# Mutations in a minibinder directed at a DNA-binding response regulator

Target, a DNA-binding response regulator from Pseudomonadota: MGQALSGYRVLIVEDEPEIAEILATFLEREDARCLVLRDGIEVRDAVWRWHPQLVLLDMKMPKRSGWSVLADLRETHPDLPVMVISALGDDVDKLSGFRLGCDDYVVKPFNPLEIVARAGVLLRRGSVAAPPVATGQGGLRIDRGGFRAFYDDHLLDLTRVEFLLLDALVQVQGRVVSRGFLIDSALGSDAYDRSVDPHISRLRQKLAAVAGPRIGIAAVRGEGYRLDVLG

Starting binder, 85 residues: HESWREILRALMAYGRYFLRKNSSEEAARFLFRNLVEVFRVAVREGADKEEAVRIFEEGQRRFYAEGNGDRGRGNFEELLRRLRR

Co-folded model of the target and the binder:
């Protein structure tokens, strides 16, 4: 029954491949989507483009320290949960990780099942699946935990891919979302068919069937897609 | 989809990696207790018990082939007893 983290995106920032692999393996077994970064340089861009709901952050990495990354995330994304993973006896133990703004602190060697359980707690507290009838704009509501979307209380008949695309578009509140981000969010890194355009077309038709011109998906040439909501 | 076989092999690689990086007997004992928990979950969820035991034994052999002396040997043997019952 490995579905406890279905629909969540977890960013893993870890330079040691064995550790990154075991984290991703167990999170993905619970149906989370994982993106692994081997250093802290790309973290800001990844958060901006991929919109993770949780970051697992190793404090010791080449090039950019985990402390610098944590500080940056607290400034730019204060509500994004961060779980710090640290070795015994490093500076985190001396300073107490909670004073540095992390949401949870785990010491190596960790139990991968405990990581999954702790990730679940943080993801649920983050309210990404908060209220099942949570407000969207223009009568659109998203239930991430149930993989359901509603318009004016009518359930939309979406495939999993269509739901993930709609969710990604709603999260950015009308900003343009690149095709690359949509592919990563809805199709995964290893998808053979890496085009979102047919899925967007079907989603657009389903939205039009229920909401008419009040909700649409605009293609922005050379940039990606945007959700348009006409109050 | 990865099979339990591949997941448990990845878990043993993680365990060997950790033991190379940490020489404490307390850390080894903690790690092995966690490994037993994961193997028992795997068997409960349909992994073949005898294959899981072989994967664990193979991990042990590789650890000692890497020149780590007797570090954690008692813990490996304790874990093996728990897996075999």

The target site combines a helical stretch from E18 to R29 with the K108–N111 loop and the adjoining helical residues P112 and L113. Its largely nonpolar centre is bordered by acidic E16, E18 and E21 and by basic R29. The binder covers it with helices 1 and 2. Every structure and binding outcome described here is a computational prediction, not a measurement.

Each variant is compared with the reference, the best design up to that point.

## W4G and Y17N

Both mutations lie in helix 1 of the starting binder, where W4 rests against target R29, and Y17 hydrogen-bonds to target E16 and contacts E18 and I19. If both are made, the binder is predicted to bind worse.

The variant cannot be placed reliably on the target. Losing two aromatic side chains may remove too much contact surface, though their effects cannot be separated. The starting design remains the reference.

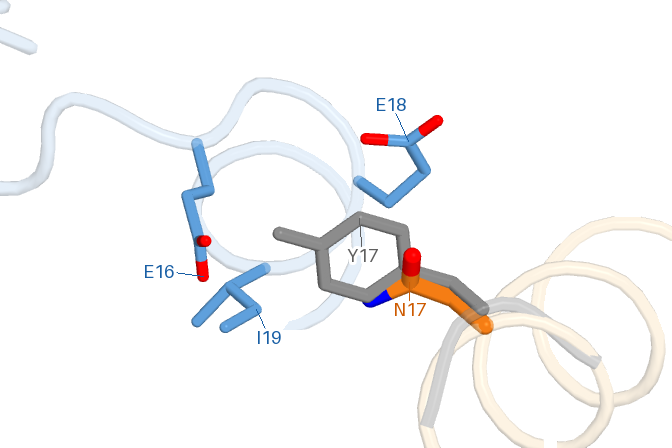
Y17N overlaid on the reference pose, with the old side chain in gray, the new one in orange and target E16, E18 and I19 in blue. In every panel, a dashed line is a polar contact in that particular model; the description keeps to bonds found in a majority of the models.

## Y17D and E37T

Binder Y17, which hydrogen-bonds to target E16, becomes aspartate, and E37 in helix 2, which hydrogen-bonds to target N111, becomes threonine. Following these mutations, the binder is expected to bind more weakly.

Again, no dependable binding geometry emerges. Aspartate may be repelled by target E16 and E18, and threonine may be too short to reach N111. Either could be responsible, and neither is kept.

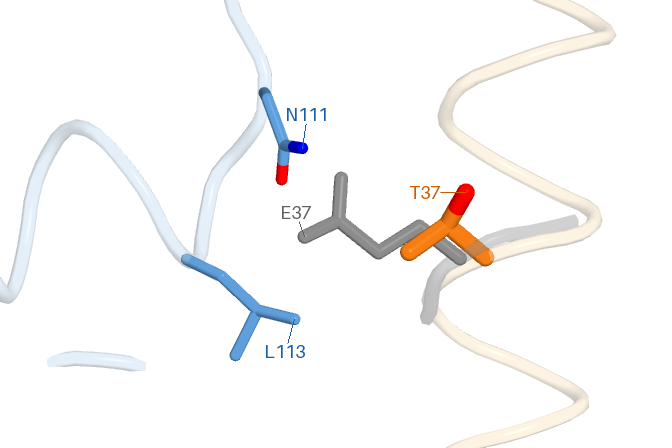
E37T overlaid on the reference pose, beside target N111 and L113.

## F30Q

Binder F30, in helix 2, lies against target P109. Glutamine at this interface position is predicted to favor binding strongly.

Q30 keeps the proline contact. Binder N34 gains a hydrogen bond to the backbone of target F110, while binder K21 loses its salt bridge to target E16. A slimmer, more flexible side chain may let helix 2 settle better against the loop. This variant becomes the reference.

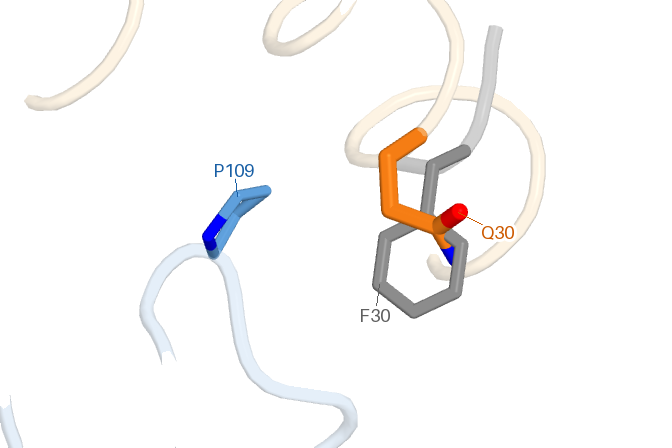
F30Q beside target P109.

## A10V and Y17A

In binder helix 1, A10 only grazes target E21, I22 and T25, while Y17 contacts target E16, E18 and I19 and hydrogen-bonds to E16. In the variant carrying both mutations, the modelled interaction is favored.

V10 now packs against target E21 and I22, and A17 against E18. Binder K21 regains its salt bridge to target E16, and binder V38 reaches target P112. Adding bulk at one position and removing it at another may seat the helix more evenly, but neither mutation can be credited alone. Both enter the reference.

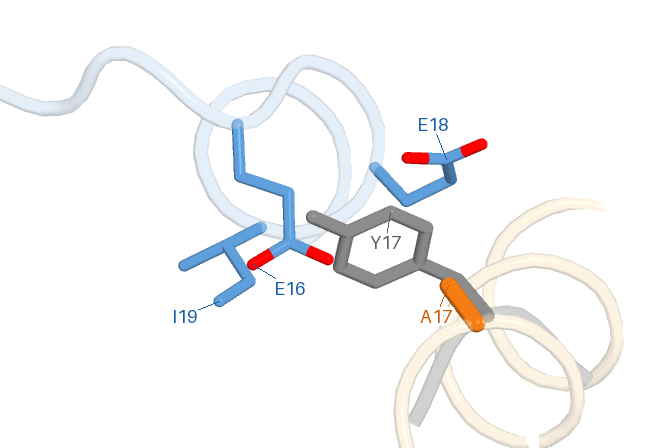
Y17A with target E16, E18 and I19.

## V36E

Binder V36, in helix 2, makes no consistent contact with the target. After V36E, the predicted affinity is higher.

E36 makes none either, so contacts do not explain the gain. Glutamate generally suits helices better than valine and might stabilize the binder itself. The mutation is carried forward.

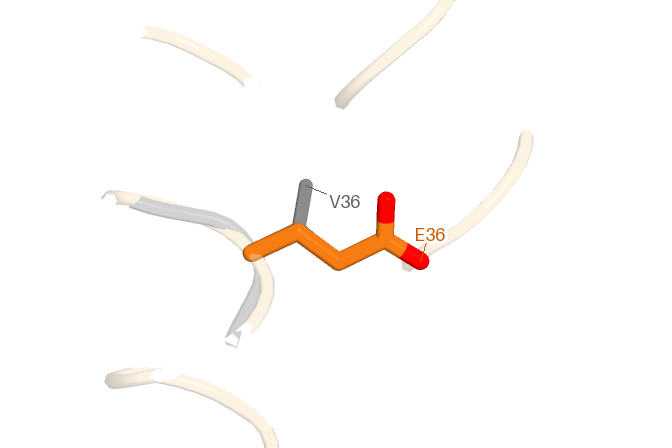
V36E, with the previous binder overlaid on the new pose and no target residue near enough to draw.

## V10I

Binder V10 sits against target E21 and I22. If it is lengthened to isoleucine, the binder is expected to bind about equally well.

I10 additionally reaches target T25, and binder W4 meets target F26, while binder K21 stops packing against target E16. The extra carbon appears to fit without a net benefit, and the reference keeps valine.

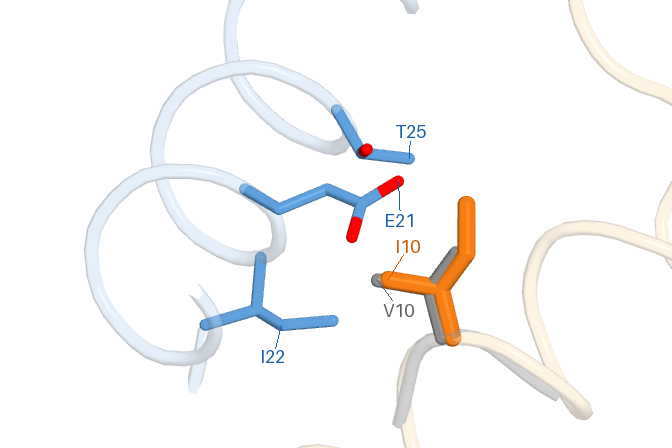
V10I with target E21, I22 and T25.

## I7K

Binder I7, in helix 1, contacts target T25, F26 and R29. Following I7K, computed binding is about as strong as before.

K7 retains F26 and R29 but not T25. Target R29 gains a salt bridge with binder E6, losing its bridge with binder E45 and its contact with W4. Binder E6 and V10 now touch target T25. These exchanges may roughly cancel. The mutation is not kept.

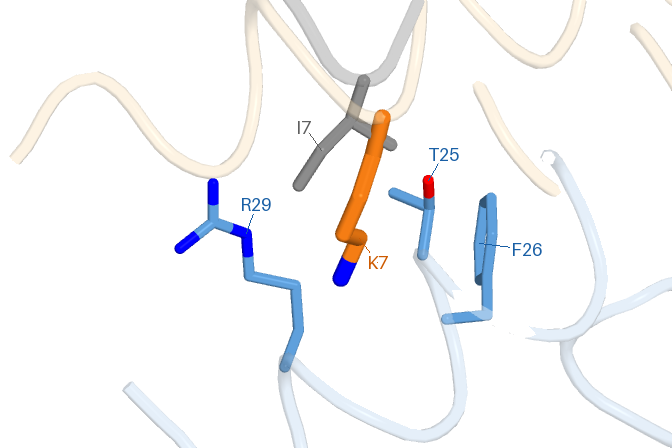
I7K with target T25, F26 and R29.

## H1M and V10T

Binder H1, in the terminal loop, brushes target M1, G2, E28, R29 and D31, while binder V10 contacts target E21 and I22. Together, H1M and V10T have an essentially neutral influence on predicted binding.

The new methionine finds no lasting contact, and T10 keeps both of valine's partners, probably because the two share a branched shape. The reference is unchanged.

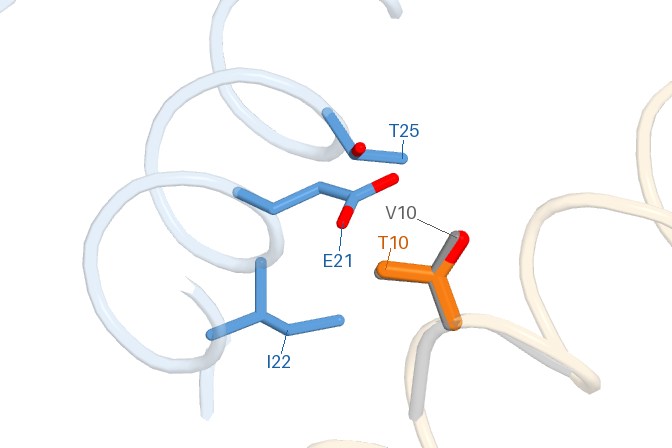
V10T with target E21, I22 and T25.

## F18R

Binder F18, in helix 1, lies against target K108 and P109. In the F18R variant, the interaction is predicted to be strongly disfavored.

No reliable placement on the target is found. The likely cause is that arginine removes a nonpolar ring from the proline and brings positive charge near the lysine. F18 is retained.

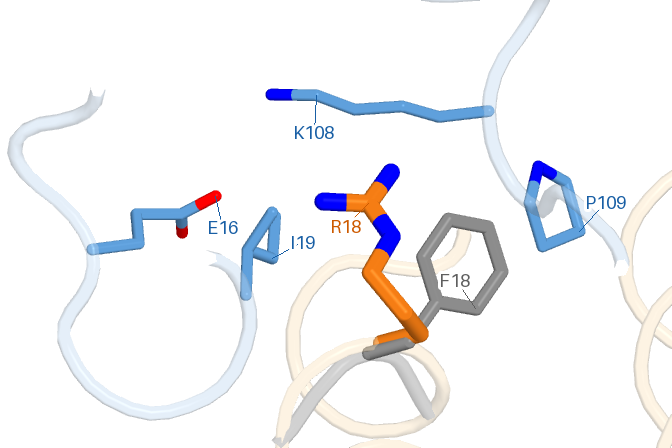
F18R with target E16, I19, K108 and P109.

## L11F

Binder L11, in helix 1, spans target I22 and P112 at the centre of the site. After L11F, the computed affinity is much lower.

F11 touches the same residues, and only the packing of binder K21 against target E16 is lost, so the contacts say little about the drop. The rigid ring may be too bulky for this space. Leucine stays.

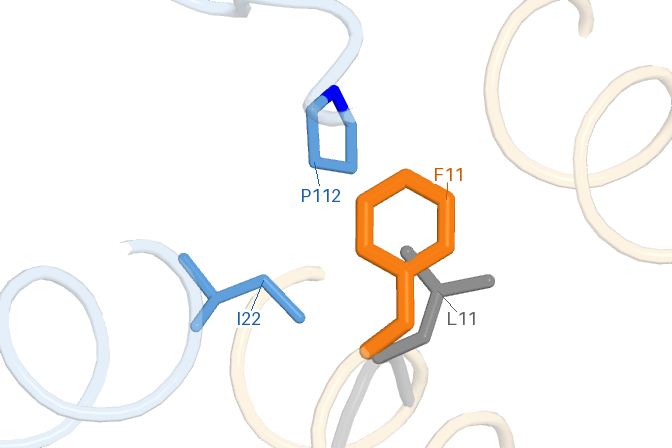
L11F with target I22 and P112.

## A13E

Binder A13, in helix 1, makes only marginal contact with target E18. If it becomes glutamate, the binder is predicted to bind about as well.

E13 remains just as peripheral, which may explain why the like charges carry no evident cost. Binder W4 gains contact with target F26, but the reference stands.

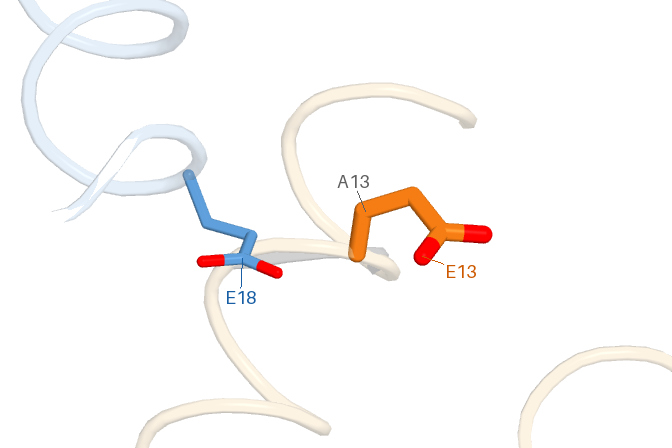
A13E near target E18.

## Y14L

Binder Y14, in helix 1, packs against target I19, I22 and F110 and hydrogen-bonds to the F110 backbone. Following Y14L, modelled binding is far weaker.

L14 contacts target E18, I19 and I22 but loses F110 entirely. Binder V10, A17 and K21 also lose packing contacts, and binder E2 approaches the like-charged target E21. New contacts by binder W4 and E37 evidently do not compensate. Tyrosine's length and hydroxyl probably let it engage the target's helix and loop at once, and it is retained.

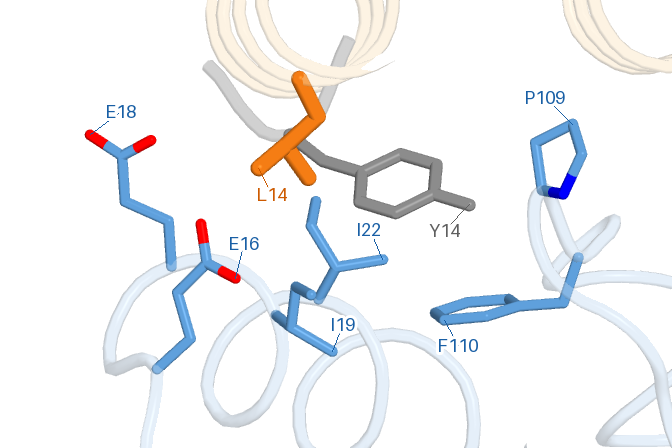
Y14L with target E16, E18, I19, I22, P109 and F110.

## R44K

Binder R44, in helix 2, has no persistent partner on the target. R44K has a roughly neutral influence on computed binding.

Lysine also lacks a partner and preserves the charge, so the interface probably changes little. The reference keeps arginine.

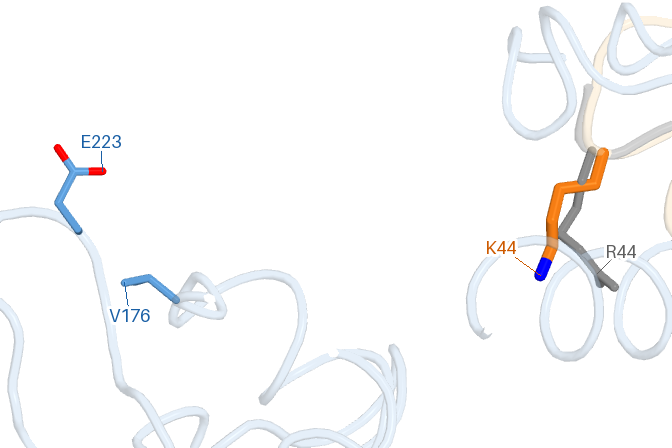
R44K with target V176 and E223.

## A27S

Binder A27, in helix 2, lightly touches target L88 and P109. In the A27S variant, the interaction is expected to be largely unaffected.

S27 only skims P109, suggesting that either small residue fits this edge position. The mutation is not adopted.

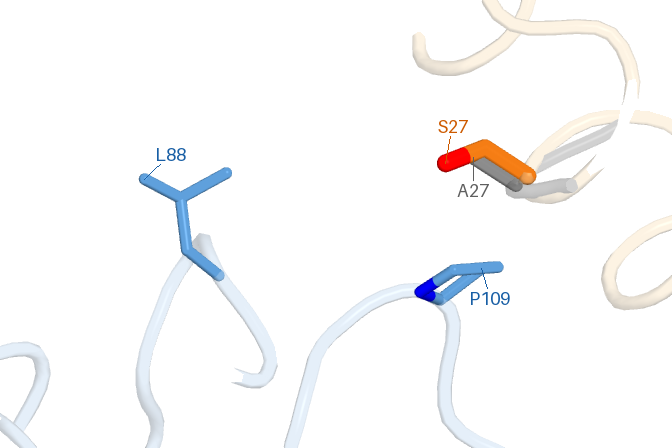
A27S with target L88 and P109.

## K21A

Binder K21, in helix 1, lies against target E16 and forms a salt bridge with it. After K21A, the predicted affinity is about the same.

Alanine loses both interactions. A salt bridge at the rim may contribute little because water competes for both charges. The reference keeps lysine.

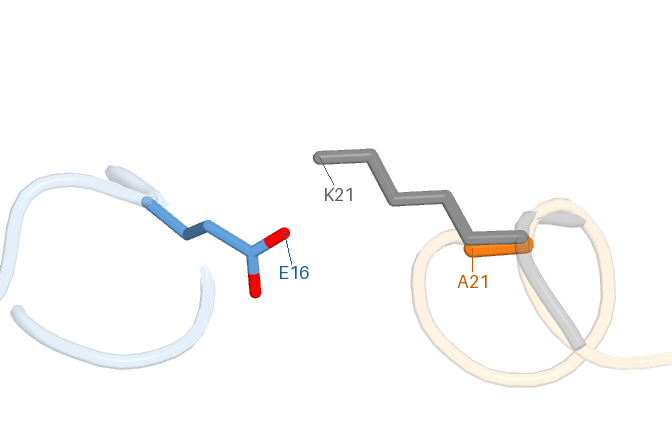
K21A beside target E16.

## Final design and preferences of the site

The best design carries A10V, Y17A, F30Q and V36E: HESWREILRVLMAYGRAFLRKNSSEEAARQLFRNLEEVFRVAVREGADKEEAVRIFEEGQRRFYAEGNGDRGRGNFEELLRRLRR

It is predicted to bind far better than the starting design, and its interface is modelled with confidence.

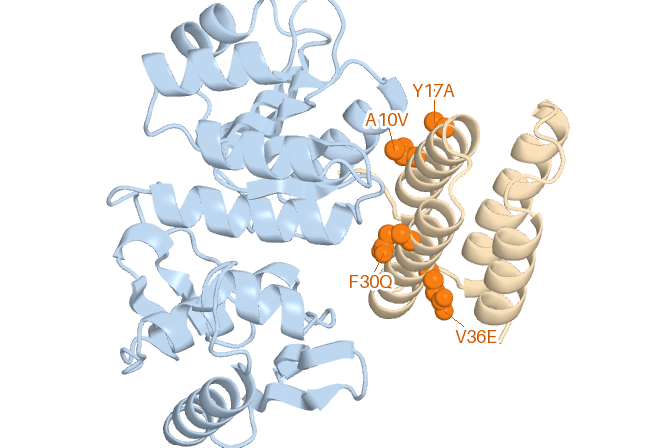
The final complex, with the target in pale blue, the binder in pale orange and the side chains that differ from the start as orange spheres.

The predictions favor a closely fitted, largely nonpolar core on binder helix 1: leucine at 11 between target I22 and P112, tyrosine at 14 reaching the target F110 backbone, and phenylalanine at 18 against target K108 and P109. Beside this core, they favor a small branched residue at 10 together with alanine at 17.

On helix 2, they prefer glutamine to phenylalanine at 30 and glutamate to valine at 36. Binder N34 and E37 hydrogen-bond to the target loop, and binder L31, V38 and V41 cover nonpolar surface, although none is tested alone. Binder positions 1, 7, 13, 21, 27 and 44 tolerate the substitutions tried.

The changes to avoid, on these predictions, are a bulky ring at 11, a shorter side chain lacking the hydroxyl at 14, a positive charge at 18, and the pairs W4G with Y17N and Y17D with E37T.